The target is GldH, a gliding motility-associated lipoprotein from Prevotellaceae. The site is a surface of β-strands and adjoining loops, where aromatic and aliphatic side chains lie among charged ones.

Target sequence: MQRWWIGWALCVAMLCVACSERRVYDRYQHTVLSGWERNDSLKFNDIPRFQQAGCYTLDLGLRVTANYPFTTLTLVVDRMLYPSMAISRDTVTCSLVDRRGRRQGTGGISYFQYQQRLRDVRVKAGDSLVVYVRHYMKREMLPGISDVGILLQQQ

Starting nanobody: QVQLQESGGGLVQPGGSLRLSCAASGFILKDDWMYWVRQAPEKGLEWVSTINGKNGWTYYKDSVKGRFTVSRDNAKNTLYLQMNSLKPEDAAQYYCARLDLLDRIYLYRGQGTQVTVSS

All structures and binding effects here are computed, and none has been measured. Numbering is sequential along each chain and follows no antibody scheme.

At the start, the nanobody's Trp33, Tyr35, Thr50 and Tyr59 gather around target Tyr82. Its CDR3 lies against target Met80, Ile87 and Tyr132, with backbone hydrogen bonds to target Arg89 and Arg134.

The first candidate, p.Lys30Glu in CDR1, is predicted to boost binding greatly. Neither lysine nor glutamate holds a lasting contact with the target, but nearby binder Asp32 gains a salt bridge to target Lys43. The benefit may therefore be indirect, although the contacts do not show how it arises. This candidate becomes the current lead.

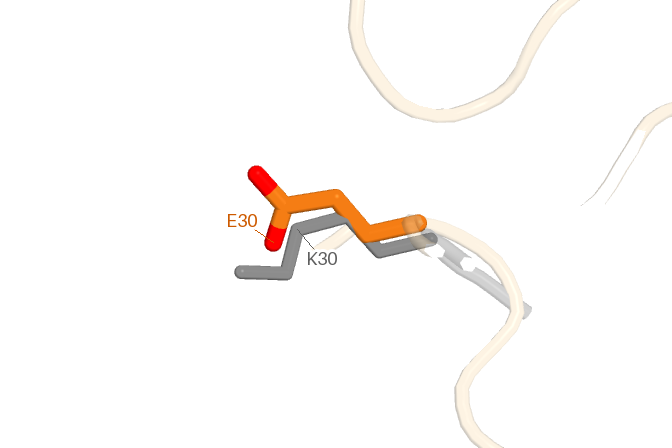
The p.Lys30Glu site, with the old side chain gray and the new one orange; target residues, blue in close-ups, are too distant to appear here. Throughout, dashed lines are the polar contacts of just the one model drawn; only those that persist from model to model count as bonds in the text.

With p.Leu102Pro in CDR3, predicted affinity falls steeply. In the current lead, the leucine rests against target Asn39 while its backbone bonds to target Arg89 and Arg134. The proline variant has no reliable placement on GldH. Proline restricts the backbone and lacks an amide hydrogen, so it may distort the loop that presents those bonds.

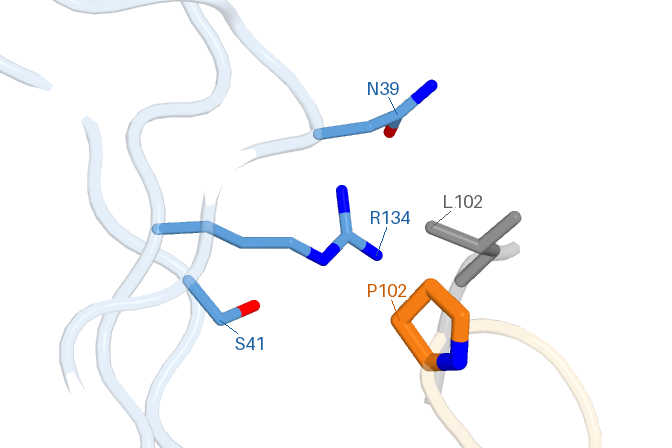
The p.Leu102Pro mutation beside target Asn39, Ser41 and Arg134.

Next door, p.Leu101Lys is expected to hurt badly. Leu101 lies against target Asp78 and Tyr132 and bonds through its backbone to Arg89, whereas lysine leaves the binding mode uncertain. Although it could in principle pair with Asp78, its charge probably sits poorly so near the target's arginines.

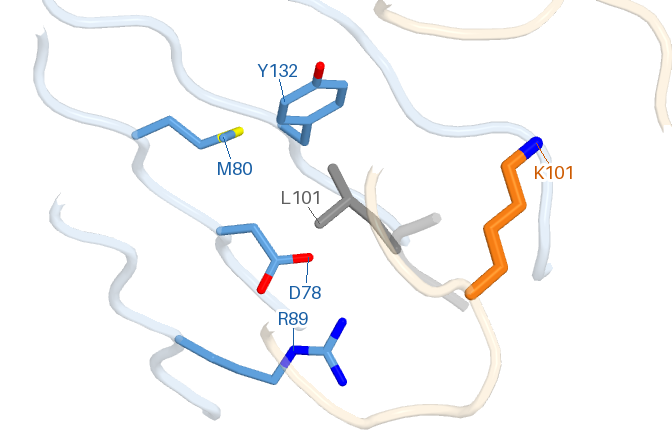
Target Asp78, Met80, Arg89 and Tyr132 around p.Leu101Lys.

In CDR2, p.Tyr59Ser is predicted to destabilize the complex severely. The tyrosine packs against target Tyr82, Pro83 and Ser128, and hydrogen-bonds to Arg49, Ser128 and the backbone of Gly126 and Ser128. No convincing complex emerges with serine, which keeps a hydroxyl but presumably lacks the reach and surface to serve these partners.

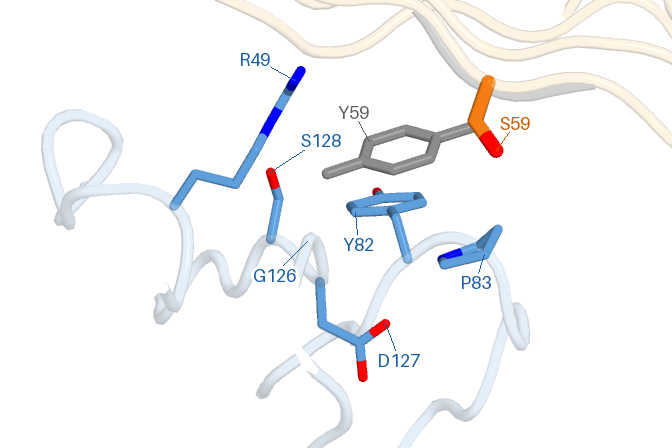
The p.Tyr59Ser variant overlaid on the earlier pose, with target residues including Arg49, Tyr82, Pro83 and Ser128.

The CDR3 mutation p.Tyr106Thr leaves predicted affinity about where it was. Neither residue engages the target consistently. A backbone hydrogen bond from binder Asp31 to target Lys43 disappears at no apparent cost, and the current lead keeps its tyrosine.

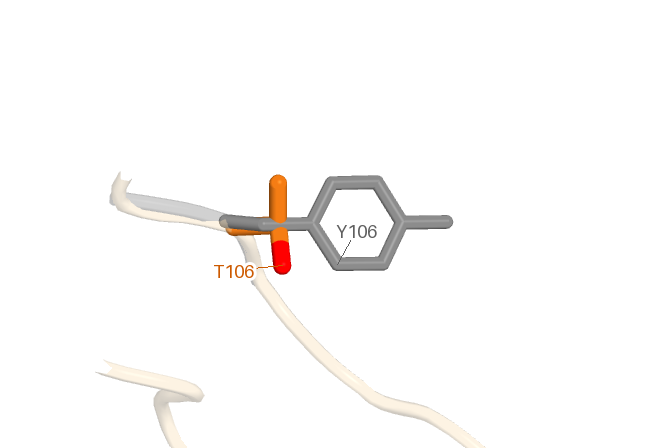
The p.Tyr106Thr site, with no target residue near enough to draw.

For p.Tyr59Asn, the predicted effect is strongly negative. The nanobody cannot be placed with confidence once the ring against target Tyr82 and Pro83 is gone. Asparagine, like serine, can form hydrogen bonds, which suggests that polarity alone cannot replace tyrosine's length and flat packing face.

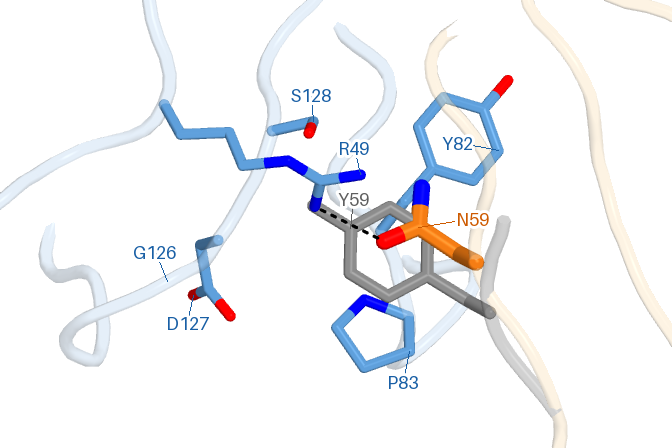
The p.Tyr59Asn mutation among target Arg49, Tyr82, Pro83, Gly126, Asp127 and Ser128.

Back in CDR3, p.Asp103Gln is predicted to diminish binding. Asp103 makes a backbone hydrogen bond to target Arg89, while glutamine keeps no persistent contact. Since the lost bond belongs to the main chain, aspartate may act by shaping the loop or by favoring its approach to the positive arginine.

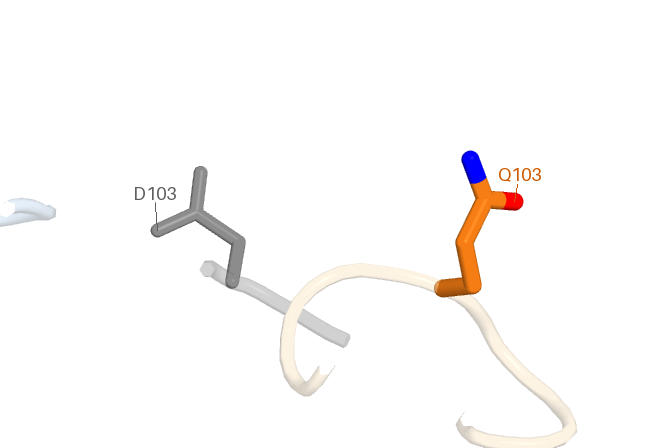
The p.Asp103Gln site, with the old binder laid onto the new pose and no target residue in range.

Predicted affinity falls with p.Leu102Asn. The backbone bonds to target Arg89 and Arg134 survive, but packing against Asn39 is lost, as is the bond from binder Asp31 to target Lys43. Taken with the proline result, this suggests that both leucine's nonpolar bulk and its backbone geometry contribute.

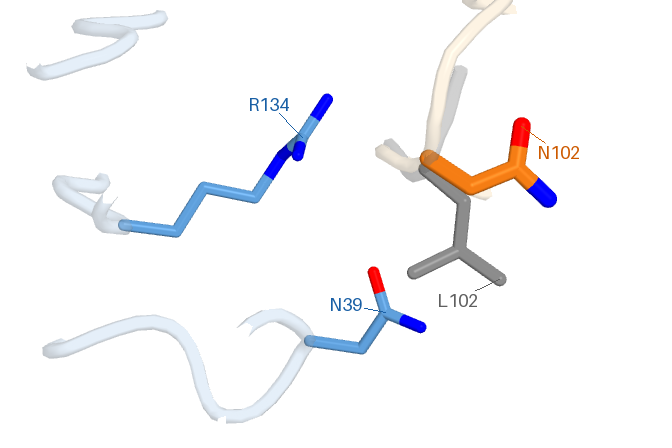
Target Asn39 and Arg134 beside p.Leu102Asn.

The CDR2 mutation p.Trp57Ile is expected to help. Tryptophan leans on target Pro48 and Arg49, and isoleucine keeps only the Arg49 contact. Binder Asn52 gains a hydrogen bond to the backbone of target Asn45, while binder Asp31 and Tyr59 lose their bonds to target Lys43 and Arg49, respectively. A smaller hydrophobic residue may let CDR2 settle more favorably. The current lead now carries Glu30 and Ile57.

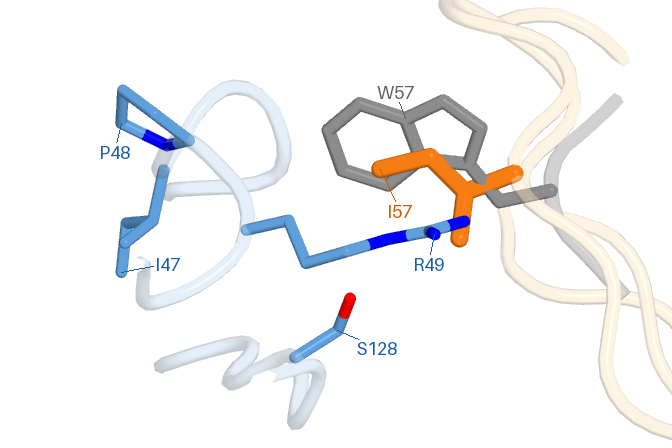
The p.Trp57Ile mutation with target Ile47, Pro48, Arg49 and Ser128.

At the same position, p.Ile57Glu has a large negative predicted effect. Isoleucine's contact with target Arg49 gives way to a complex with no well-defined arrangement. Glutamate might look like a natural partner for arginine, but this spot seems to prefer nonpolar packing, perhaps along the arginine's aliphatic stem.

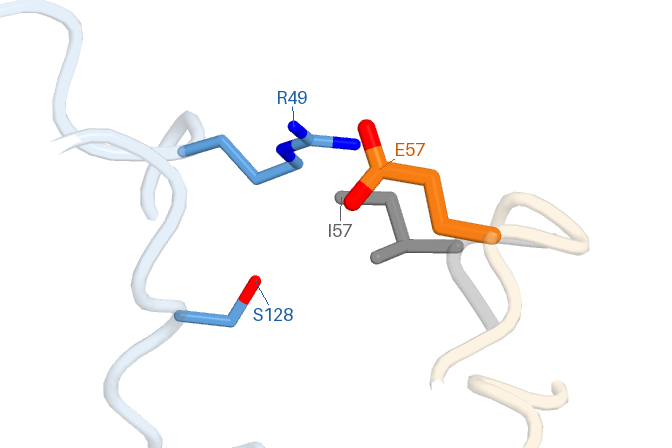
Target Arg49 and Ser128 near p.Ile57Glu.

Reversing a CDR1 charge with p.Glu30Arg is predicted to make little difference. Both side chains only graze target Asn45, and Glu30 stays. Because arginine is tolerated in this background, simple removal of positive charge is a doubtful explanation for the earlier gain on replacing lysine.

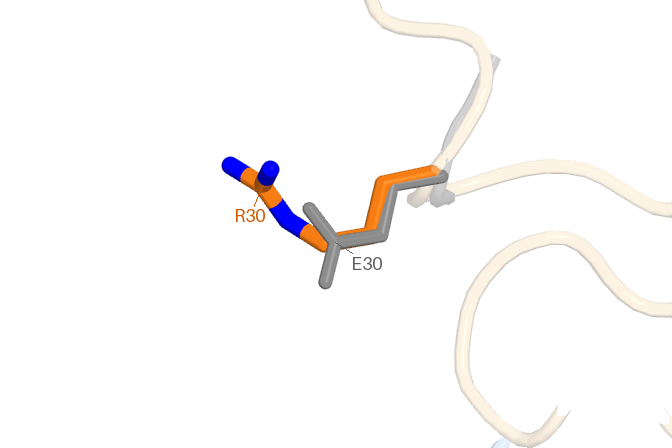
The p.Glu30Arg site, with no target residue close enough to show.

Two residues along, p.Asp32Thr is predicted to diminish binding sharply. Asp32 forms the salt bridge to target Lys43, which neutral threonine cannot reproduce, and the variant finds no dependable orientation. That charge pair is probably an important anchor for CDR1.

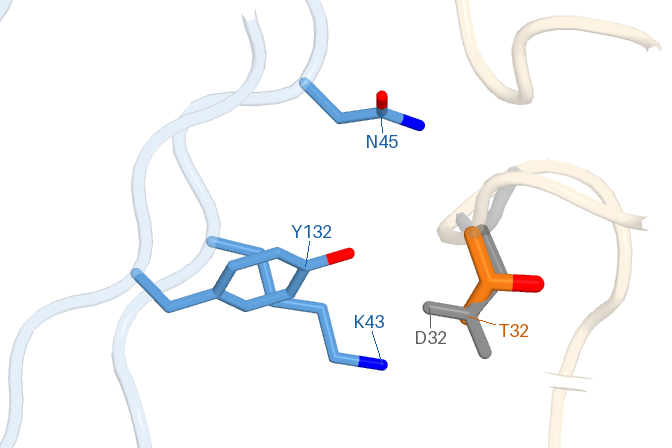
The p.Asp32Thr variant superimposed on the earlier pose, with target Lys43, Asn45 and Tyr132.

In CDR2, p.Thr58Ile is expected neither to help nor to hurt. Threonine merely brushes target Arg49 and isoleucine makes no sustained contact, so little seems to be at stake. The current lead is unchanged.

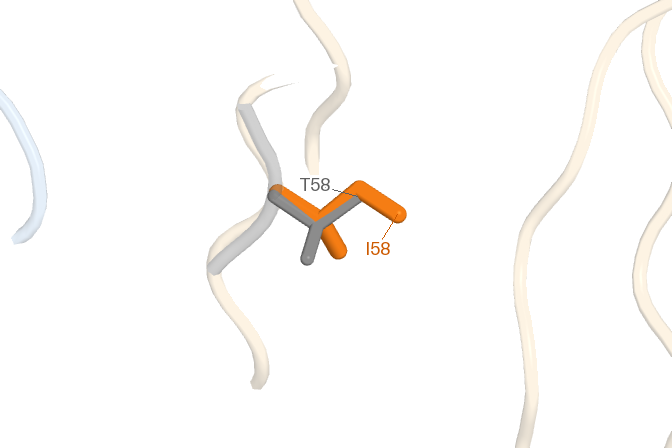
The p.Thr58Ile site, without any target residue in drawing range.

The CDR1 mutation p.Trp33Phe is predicted to destabilize the complex greatly. Tryptophan covers target Tyr82, Ser128 and Val130 and hydrogen-bonds to Asn45 in the current lead. With phenylalanine, the docking is uncertain. The smaller ring offers less surface and has no indole NH, and either loss could be responsible.

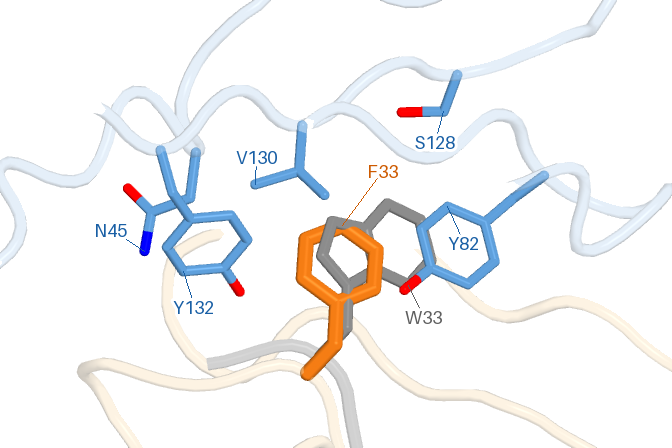
Target Asn45, Tyr82, Ser128, Val130 and Tyr132 around p.Trp33Phe.

The predicted effect of p.Thr58Ser is essentially neutral. Serine gives up the glancing contact with target Arg49, just as isoleucine does, so the target appears to ask little of this side chain. Thr58 is retained.

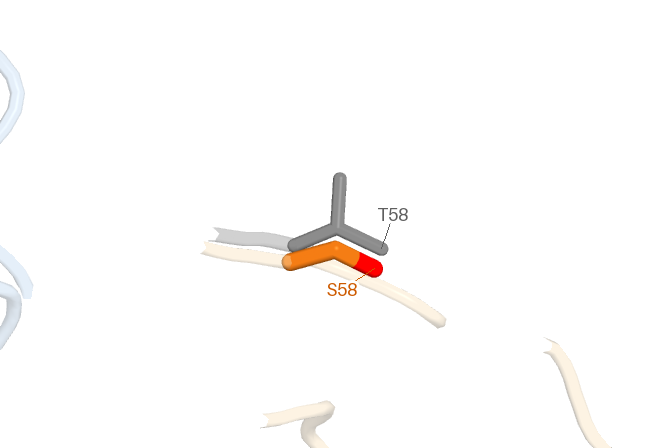
The p.Thr58Ser site, with no target residue nearby to draw.

With p.Asp31Val in CDR1, predicted affinity falls a long way. In the current lead, Asp31 bonds through its backbone to target Asn45, and the valine variant yields no trustworthy arrangement. That contact alone does not explain so large a loss. A β-branched, nonpolar residue might reshape the loop carrying binder Asp32 and Trp33.

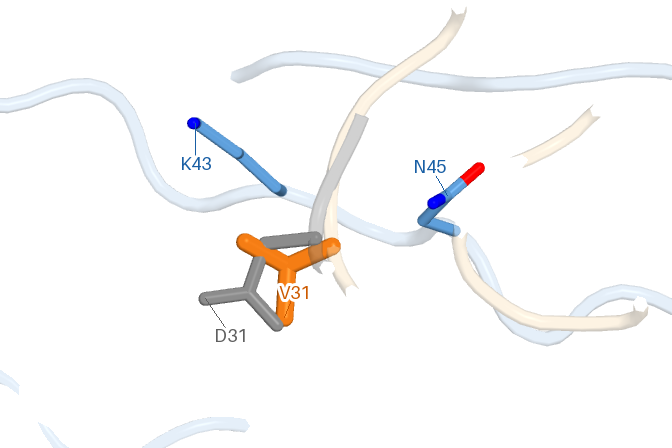
The p.Asp31Val variant laid over the earlier pose, with target Lys43 and Asn45.

The best design overall is p.Lys30Glu/p.Trp57Ile, which has a confidently modelled interface and is predicted to bind far better than the start.

Final sequence: QVQLQESGGGLVQPGGSLRLSCAASGFILEDDWMYWVRQAPEKGLEWVSTINGKNGITYYKDSVKGRFTVSRDNAKNTLYLQMNSLKPEDAAQYYCARLDLLDRIYLYRGQGTQVTVSS

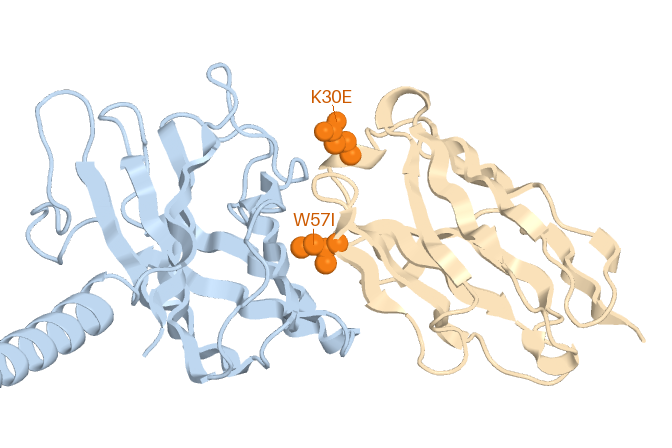
The whole final complex, with the target pale blue, the binder pale orange and the side chains from p.Lys30Glu/p.Trp57Ile as orange spheres.

The predictions favor a binder that surrounds target Tyr82 and Ser128 with large aromatics able to hydrogen-bond, namely Trp33 and Tyr59. Binder Tyr35, Trp47, Thr50, Leu99 and Ile105 extend the packing across the strands, though none is tested by mutation. In CDR3, the preference is for leucines at 101 and 102 and aspartate at 103, with the backbone presented to target Arg89 and Arg134. CDR1 does best with Asp32 facing target Lys43 and Asp31 beside it, and position 57 with a compact hydrophobic residue against target Arg49.

Binder positions 58 and 106 tolerate the substitutions tried, and at 30 glutamate is favored over lysine, with arginine comparable to glutamate. The predictions argue against shrinking the aromatics at 33 and 59, placing glutamate at 57 or lysine at 101, putting proline or asparagine at 102, and trading the aspartates at 31, 32 and 103 for neutral residues.